User: The target is the bacterial thiosulfate sulfurtransferase GlpE: MSTFKHLSVDQAQQLLQDDNCQIVDIRDQQSYSLNHIEGATHLHNENVAGFVDAADKNAPLIVYCYHGNSSQGAAQYFANQGFAEVYSMDGGFEQWRQLYPSVSDN
The starting design is this minibinder: SEEEREREREYMRLVEEILEKLRKLIKKKEKREDLSEEEREKVRRLKEKLEKEQKKMEDPDVQLAVLQAFLIIENLLDRI

Modelled complex:
Amino acid sequence: MSTFKHLSVDQAQQLLQDDNCQIVDIRDQQSYSLNHIEGATHLHNENVAGFVDAADKNAPLIVYCYHGNSSQGAAQYFANQGFAEVYSMDGGFEQWRQLYPSVSDN
Amino acid sequence: SEEEREREREYMRLVEEILEKLRKLIKKKEKREDLSEEEREKVRRLKEKLEKEQKKMEDPDVQLAVLQAFLIIENLLDRI
């Protein structure tokens, strides 16, 4: 029914300045802990249902992975769950970290 | 309809077969064995197959299984 949209790294940075924008990181736990976009929720099989249940489905959602490929399938999943405005970030975290700050769990 | 339900069962079988292959590869990576280029290419082909069919899949259980597959694929192809 609904589908996701593509988003550049620069567009993601601009959209994230809005306090209600949500962001999820689908990379593995070690990669997320080492370095991720500030505010990103690490998404994994054990917390998907909880995230979907708790999220504001009318707020924008950015989904990213390492290079922007697997995040497209994940973004489509969220669109199917009723998220009104879902994006996959092209270039992924690898492009983001070349341009913008990131944080670590350490 | 019965036709739609059978189609969704076929999708679930497809996704479950893909998940089985991906889970074997993730166990190999967890033991710190590098994936061969042939194995990486296999993962890419499985990803493409899921992407092609994902928009046709309607059953919520199938959709969740597809997400699970993409999460494993991302783990397998990390930094590539």
How does it sit?

Advisor: The binder's third helix supplies most contacts. Its Q63, L64 and L67 gather around target Y77, its L71 meets target I26, and its E74 and D78 lie against target Y66. From the second helix, binder Q54 reaches target G73 and Q76. All structures and binding effects here are computed estimates, untested by experiment.

User: The first step is Q68H. Binder Q68, in the third helix, touches target N45. Is the variant predicted to bind worse?

Advisor: No, about equally. Histidine still touches target N45, and binder L71 now does too. Either polar side chain seems acceptable, and the starting design remains the working design.

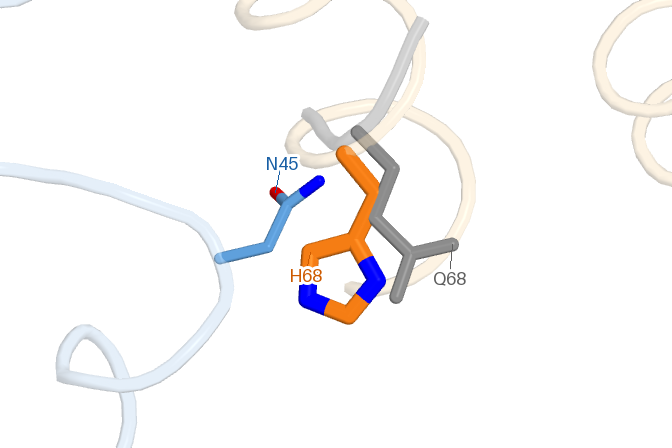
Q68H beside target N45, with the old side chain gray, the new one orange and target residues blue. Here and below, any dashes link polar atoms that lie close in one sampled model; the text follows the consensus of the predictions, so the two can differ.

User: Binder E74 contacts target I26, C65, Y66 and S70, hydrogen bonding to S70 and the Y66 backbone. How does E74D fare in the predictions?

Advisor: It fares better and is kept. Aspartate retains target C65, Y66 and S70, with a backbone hydrogen bond to S70, but gives up I26 and the Y66 bond. Binder L64 gains target V48, and binder R79 gains target D28. The shorter acid may let the helix settle more snugly.

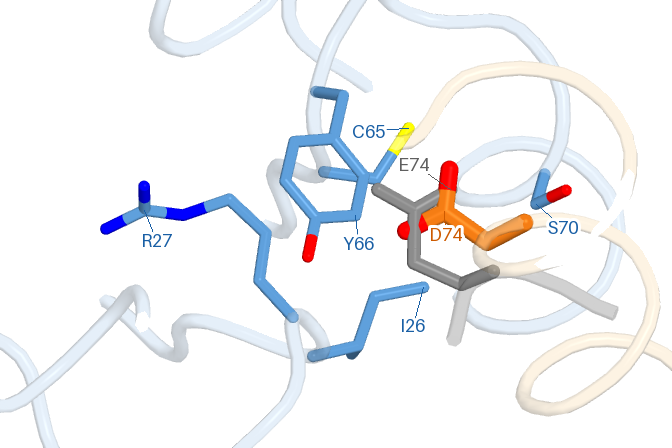
E74D with target I26, C65, Y66 and S70.

User: One turn along, binder D78 rests against target Y66 and H67. What's the predicted effect of D78S?

Advisor: Strongly negative, so aspartate stays. Serine touches only target Y66. Binder D74 picks up target I26, but binder L64 loses target V48 and binder R79 loses its salt bridge to target D28. The carboxylate probably helps position this end of the helix.

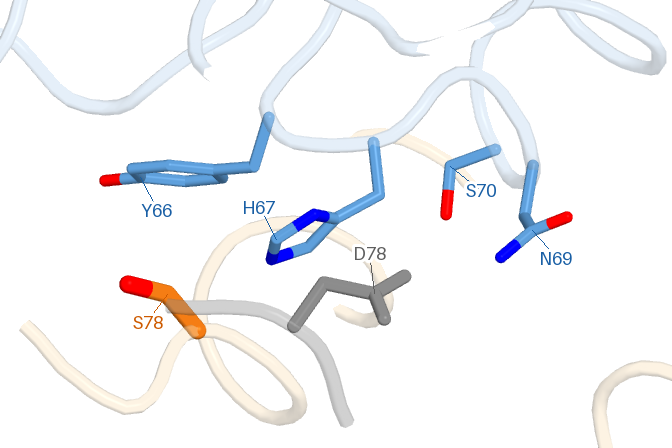
D78S with target Y66, H67, N69 and S70.

User: Binder K55, in the second helix, lies against target Q76. Is K55L expected to bind worse?

Advisor: No, better, and it joins the working design. Leucine touches the same Q76, so the contacts alone don't explain the gain. A compact, uncharged side chain may cover the glutamine more comfortably than flexible lysine.

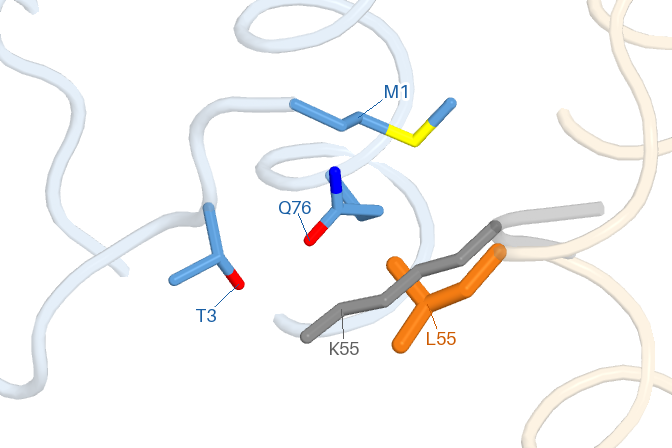
K55L with target M1, T3 and Q76.

User: Binder M57 sits in a loop, without lasting target contact. How does M57I compare in the model?

Advisor: It fares about equally. Isoleucine also stays clear of the target, which probably explains the indifference. Methionine remains.

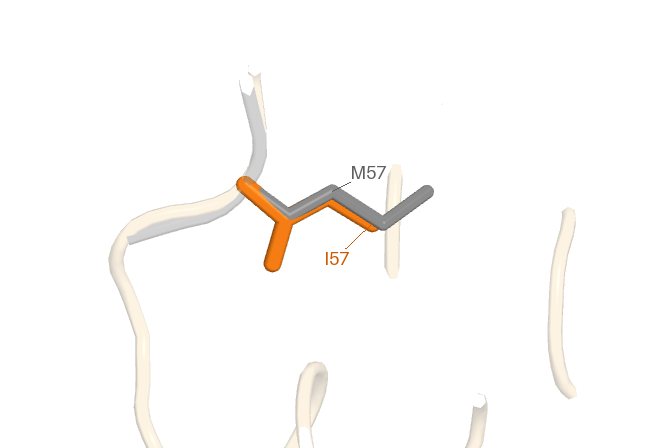
M57I, with no target residue near enough to draw.

User: Back in the third helix, binder L71 touches target I26. What's the computed effect of L71I?

Advisor: Neutral, so it isn't adopted. Isoleucine keeps that contact, and binder F70 adds a backbone hydrogen bond to target S70. The two similarly sized hydrophobic residues apparently serve equally well.

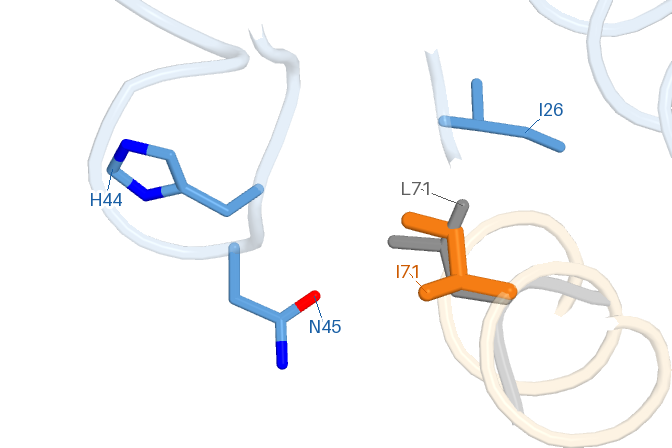
L71I with target I26, H44 and N45.

User: Is L71H, replacing the same leucine against target I26, predicted to bind worse?

Advisor: Yes, far worse, and leucine stays. The model finds no reliable placement for the binder, so there are no new contacts to read. A rigid, polar ring is probably a poor partner for nonpolar I26.

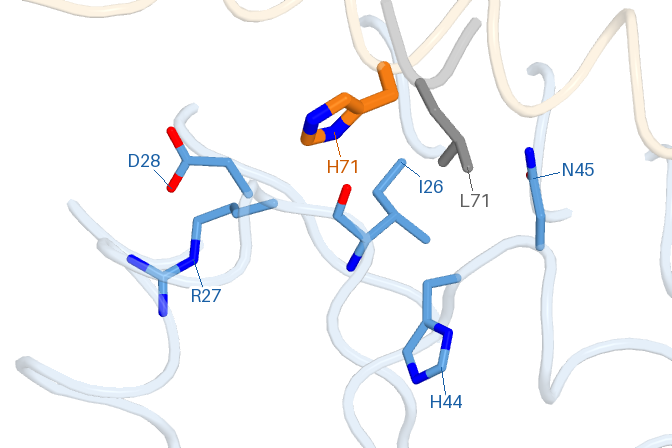
L71H with target I26, D28, H44 and N45.

User: Binder L64, in the third helix, leans on target V48 and Y77. How is L64Y expected to fare?

Advisor: It fares worse and is dropped. Tyrosine keeps both partners and hydrogen bonds to the target's N45 backbone, but binder Q68 loses N45. The larger ring may crowd its neighbors, costing more than the bond repays.

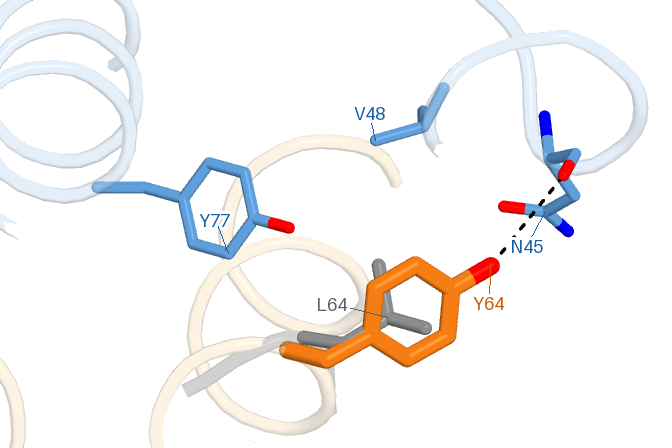
L64Y with target N45, V48 and Y77.

User: What's the predicted effect of D78I, where the binder's aspartate touches target Y66 and H67?

Advisor: Strongly negative, with no trustworthy bound arrangement, so D78 remains. Both a small polar replacement and a hydrophobic one do badly, suggesting that this spot favors aspartate's charge and hydrogen bonding.

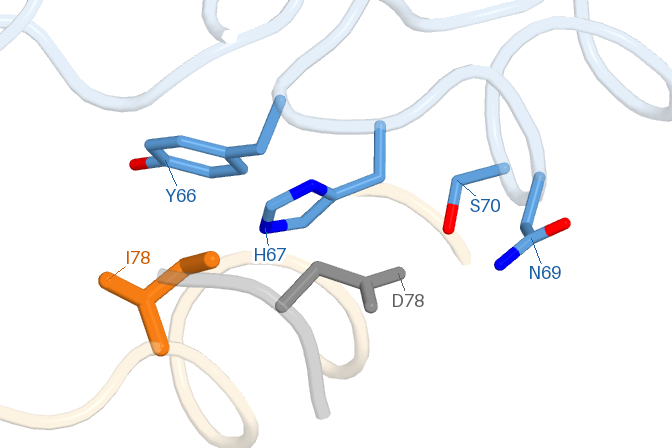
D78I with target Y66, H67, N69 and S70.

User: Binder D74 contacts target C65, Y66 and S70. Is D74E, restoring the original residue, predicted to bind worse?

Advisor: Yes, worse, so aspartate stays. Glutamate regains target I26 and its hydrogen bond to the Y66 backbone, and binder L71 reaches target H44. However, binder N75 loses a hydrogen bond to target D28, and binder R79 stops resting against D28. The longer acid seems to gain locally at its neighbors' expense.

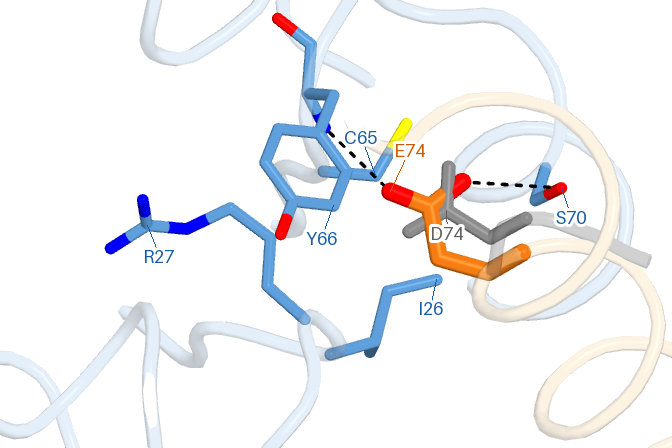
D74E with target I26, C65, Y66 and S70.

User: How does L71M compare in the model, with methionine replacing the binder leucine that touches target I26?

Advisor: It fares better and is carried forward. Methionine keeps target I26, while binder F70 gains a backbone hydrogen bond to target S70. Binder D78 also forms hydrogen bonds to target N69 and, through backbone, H67. A flexible hydrophobic chain may let the helix seat better. The F70 bond alone is an unlikely explanation, since L71I has it too.

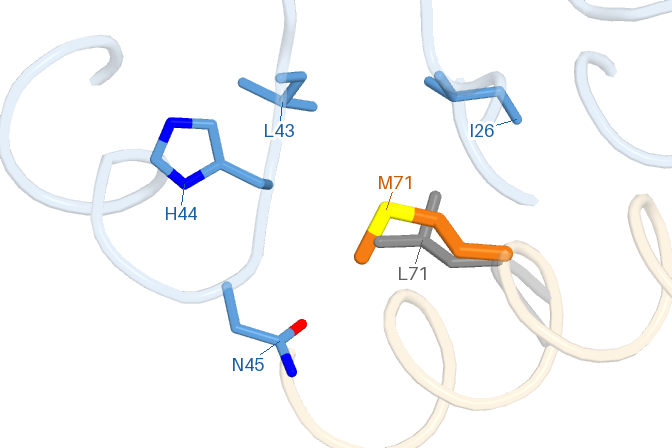
L71M with target I26, L43, H44 and N45.

User: Binder Q54 touches target G73 and Q76 and hydrogen bonds to the G73 backbone. What's the computed effect of Q54S?

Advisor: Strongly negative, and glutamine is retained. The model cannot place this variant with confidence. Serine can form hydrogen bonds, but is probably too short to reach that backbone.

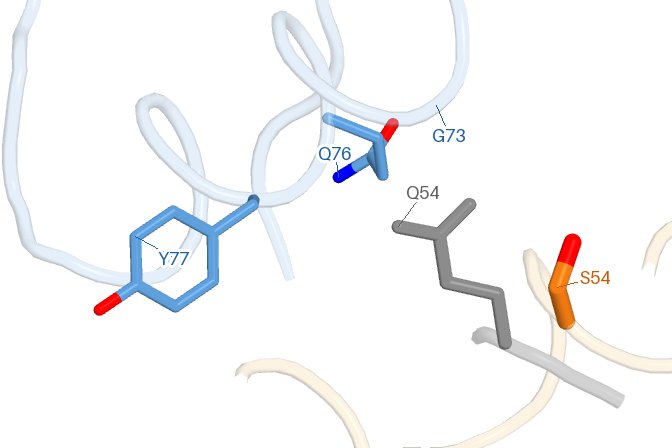
Q54S with target G73, Q76 and Y77.

User: Binder L67, in the third helix, nestles among target V48, A74 and Y77. Is L67Y expected to bind worse?

Advisor: Yes, far worse, so it is set aside. Tyrosine keeps those partners and reaches target F78, but binder L64 loses target V48 and binder D78 loses its bond to target N69. The bulky ring likely shifts the helix.

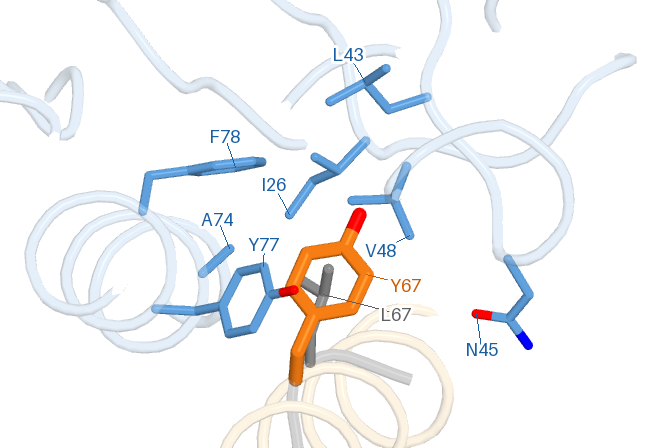
L67Y with target V48, A74, Y77 and F78.

User: And how does L67E fare in the predictions, replacing that leucine among target V48, A74 and Y77?

Advisor: It fares far worse, with no dependable binding position, and leucine stays. Burying a negative charge in this largely nonpolar patch is probably costly.

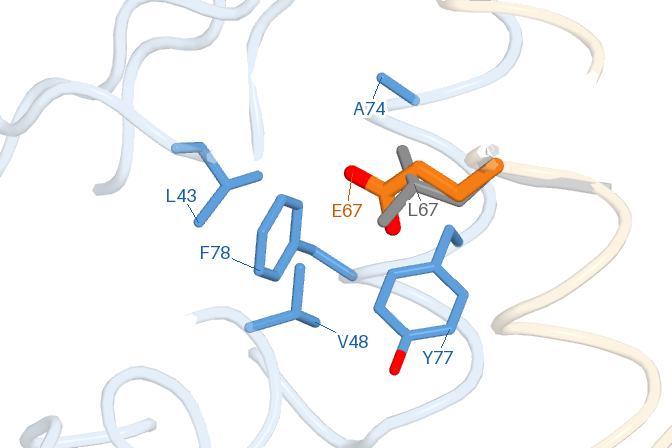
L67E overlaid on the earlier design's pose, with target V48, A74, Y77 and F78.

User: Binder Q63, in the third helix, touches target Y77 and N80 and hydrogen bonds to target Q81. What's the predicted effect of Q63W?

Advisor: Strongly negative, so Q63 remains. Tryptophan contacts target Q76, Y77 and N80 but lacks the Q81 bond. Binder Q54 loses target Q76 and its bond to target G73, and binder N75 loses its bond to target D28. The large ring appears to intrude where Q54 sits.

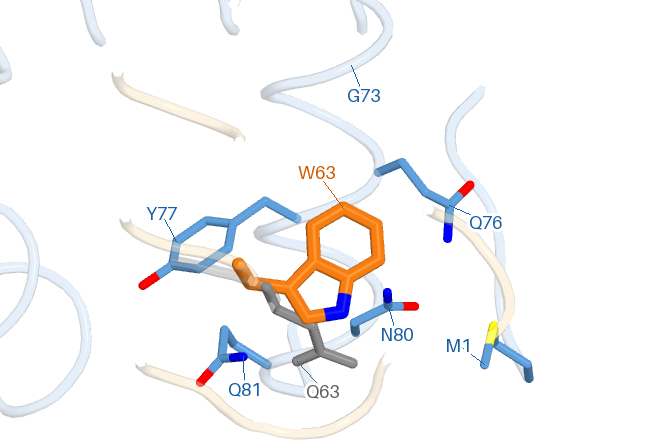
Q63W with target G73, Q76, Y77, N80 and Q81.

User: Is L67M predicted to bind worse than the binder's leucine, with its contacts to target V48, A74 and Y77?

Advisor: Yes, worse, though less severely than tyrosine or glutamate, and it isn't kept. Methionine trades target V48 for F78. Binder M71 gains target H44 and N45, while binder F70 loses its bond to target S70. This patch seems to select for leucine's branched shape as well as hydrophobicity.

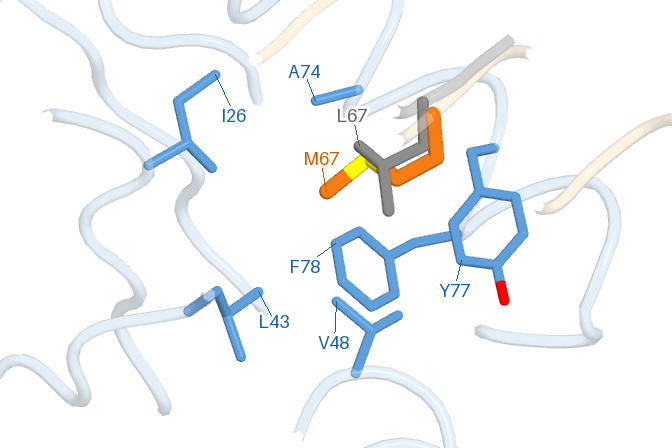
L67M with target V48, A74, Y77 and F78.

User: Binder D74 still contacts target C65, Y66 and S70. How is D74E expected to fare now that the binder has M71?

Advisor: It fares worse again, and aspartate stays. Glutamate hydrogen bonds to target S70 and the Y66 backbone, and binder I80 gains target Y66. But binder N75 loses its bond to target D28, and binder D78 its backbone bond to target H67. The extra length again seems to unsettle nearby residues.

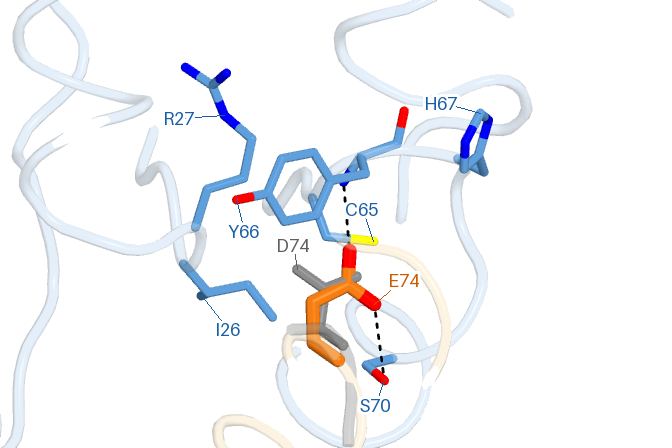
D74E with target C65, Y66, H67 and S70.

User: What's the computed effect of Q54L, replacing the binder glutamine that touches target Q76 and bonds to the G73 backbone?

Advisor: Strongly negative, so Q54 is retained. Leucine makes no lasting target contact, binder L64 loses target Y77, and binder F70 loses its bond to target S70. Taken with serine, this suggests that the position needs both reach and a polar tip.

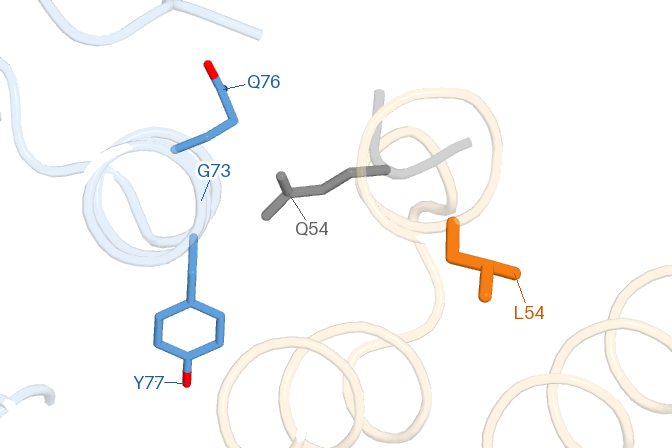
Q54L with target G73, Q76 and Y77.

User: Which design is best overall?

Advisor: The one carrying E74D, K55L and L71M, which is predicted to bind far better than the start: SEEEREREREYMRLVEEILEKLRKLIKKKEKREDLSEEEREKVRRLKEKLEKEQLKMEDPDVQLAVLQAFMIIDNLLDRI

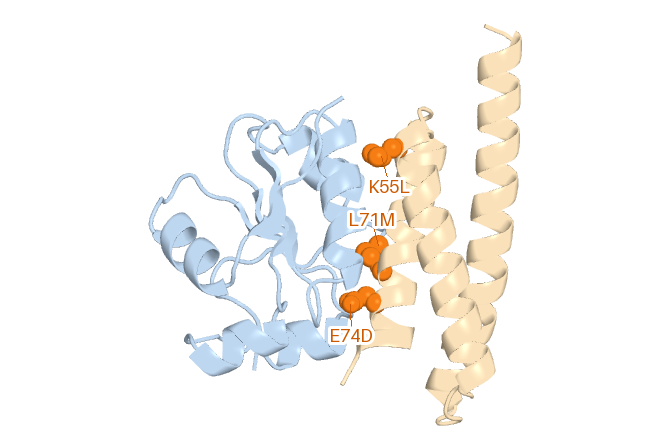
The final complex, with the target pale blue, the binder pale orange and side chains that differ from the start as orange spheres.

User: What does this target want from a binder?

Advisor: The predictions favor a closely fitted hydrophobic center with polar anchors on either side. In the center, leucines at binder positions 64 and 67 cover target V48 and Y77. Binder position 71 needs a nonpolar side chain against target I26, with methionine the best of those tried.

On one side, binder Q54 reaches the target's G73 backbone and binder Q63 bonds to target Q81, while leucine is favored over lysine at binder 55, against target Q76. On the other, the models prefer aspartate at binder 74, beside target C65, Y66 and S70, and at binder 78, beside target H67 and N69. Binder N75 and R79 add a hydrogen bond and a salt bridge to target D28, though neither is varied. Binder positions 57 and 68 each tolerate the replacement tried.

The predictions argue against large rings at binder 63, 64 and 67, a charge at 67, histidine at 71, a longer acid at 74, and giving up Q54 or D78. An added contact is worth little if it displaces the interactions around it.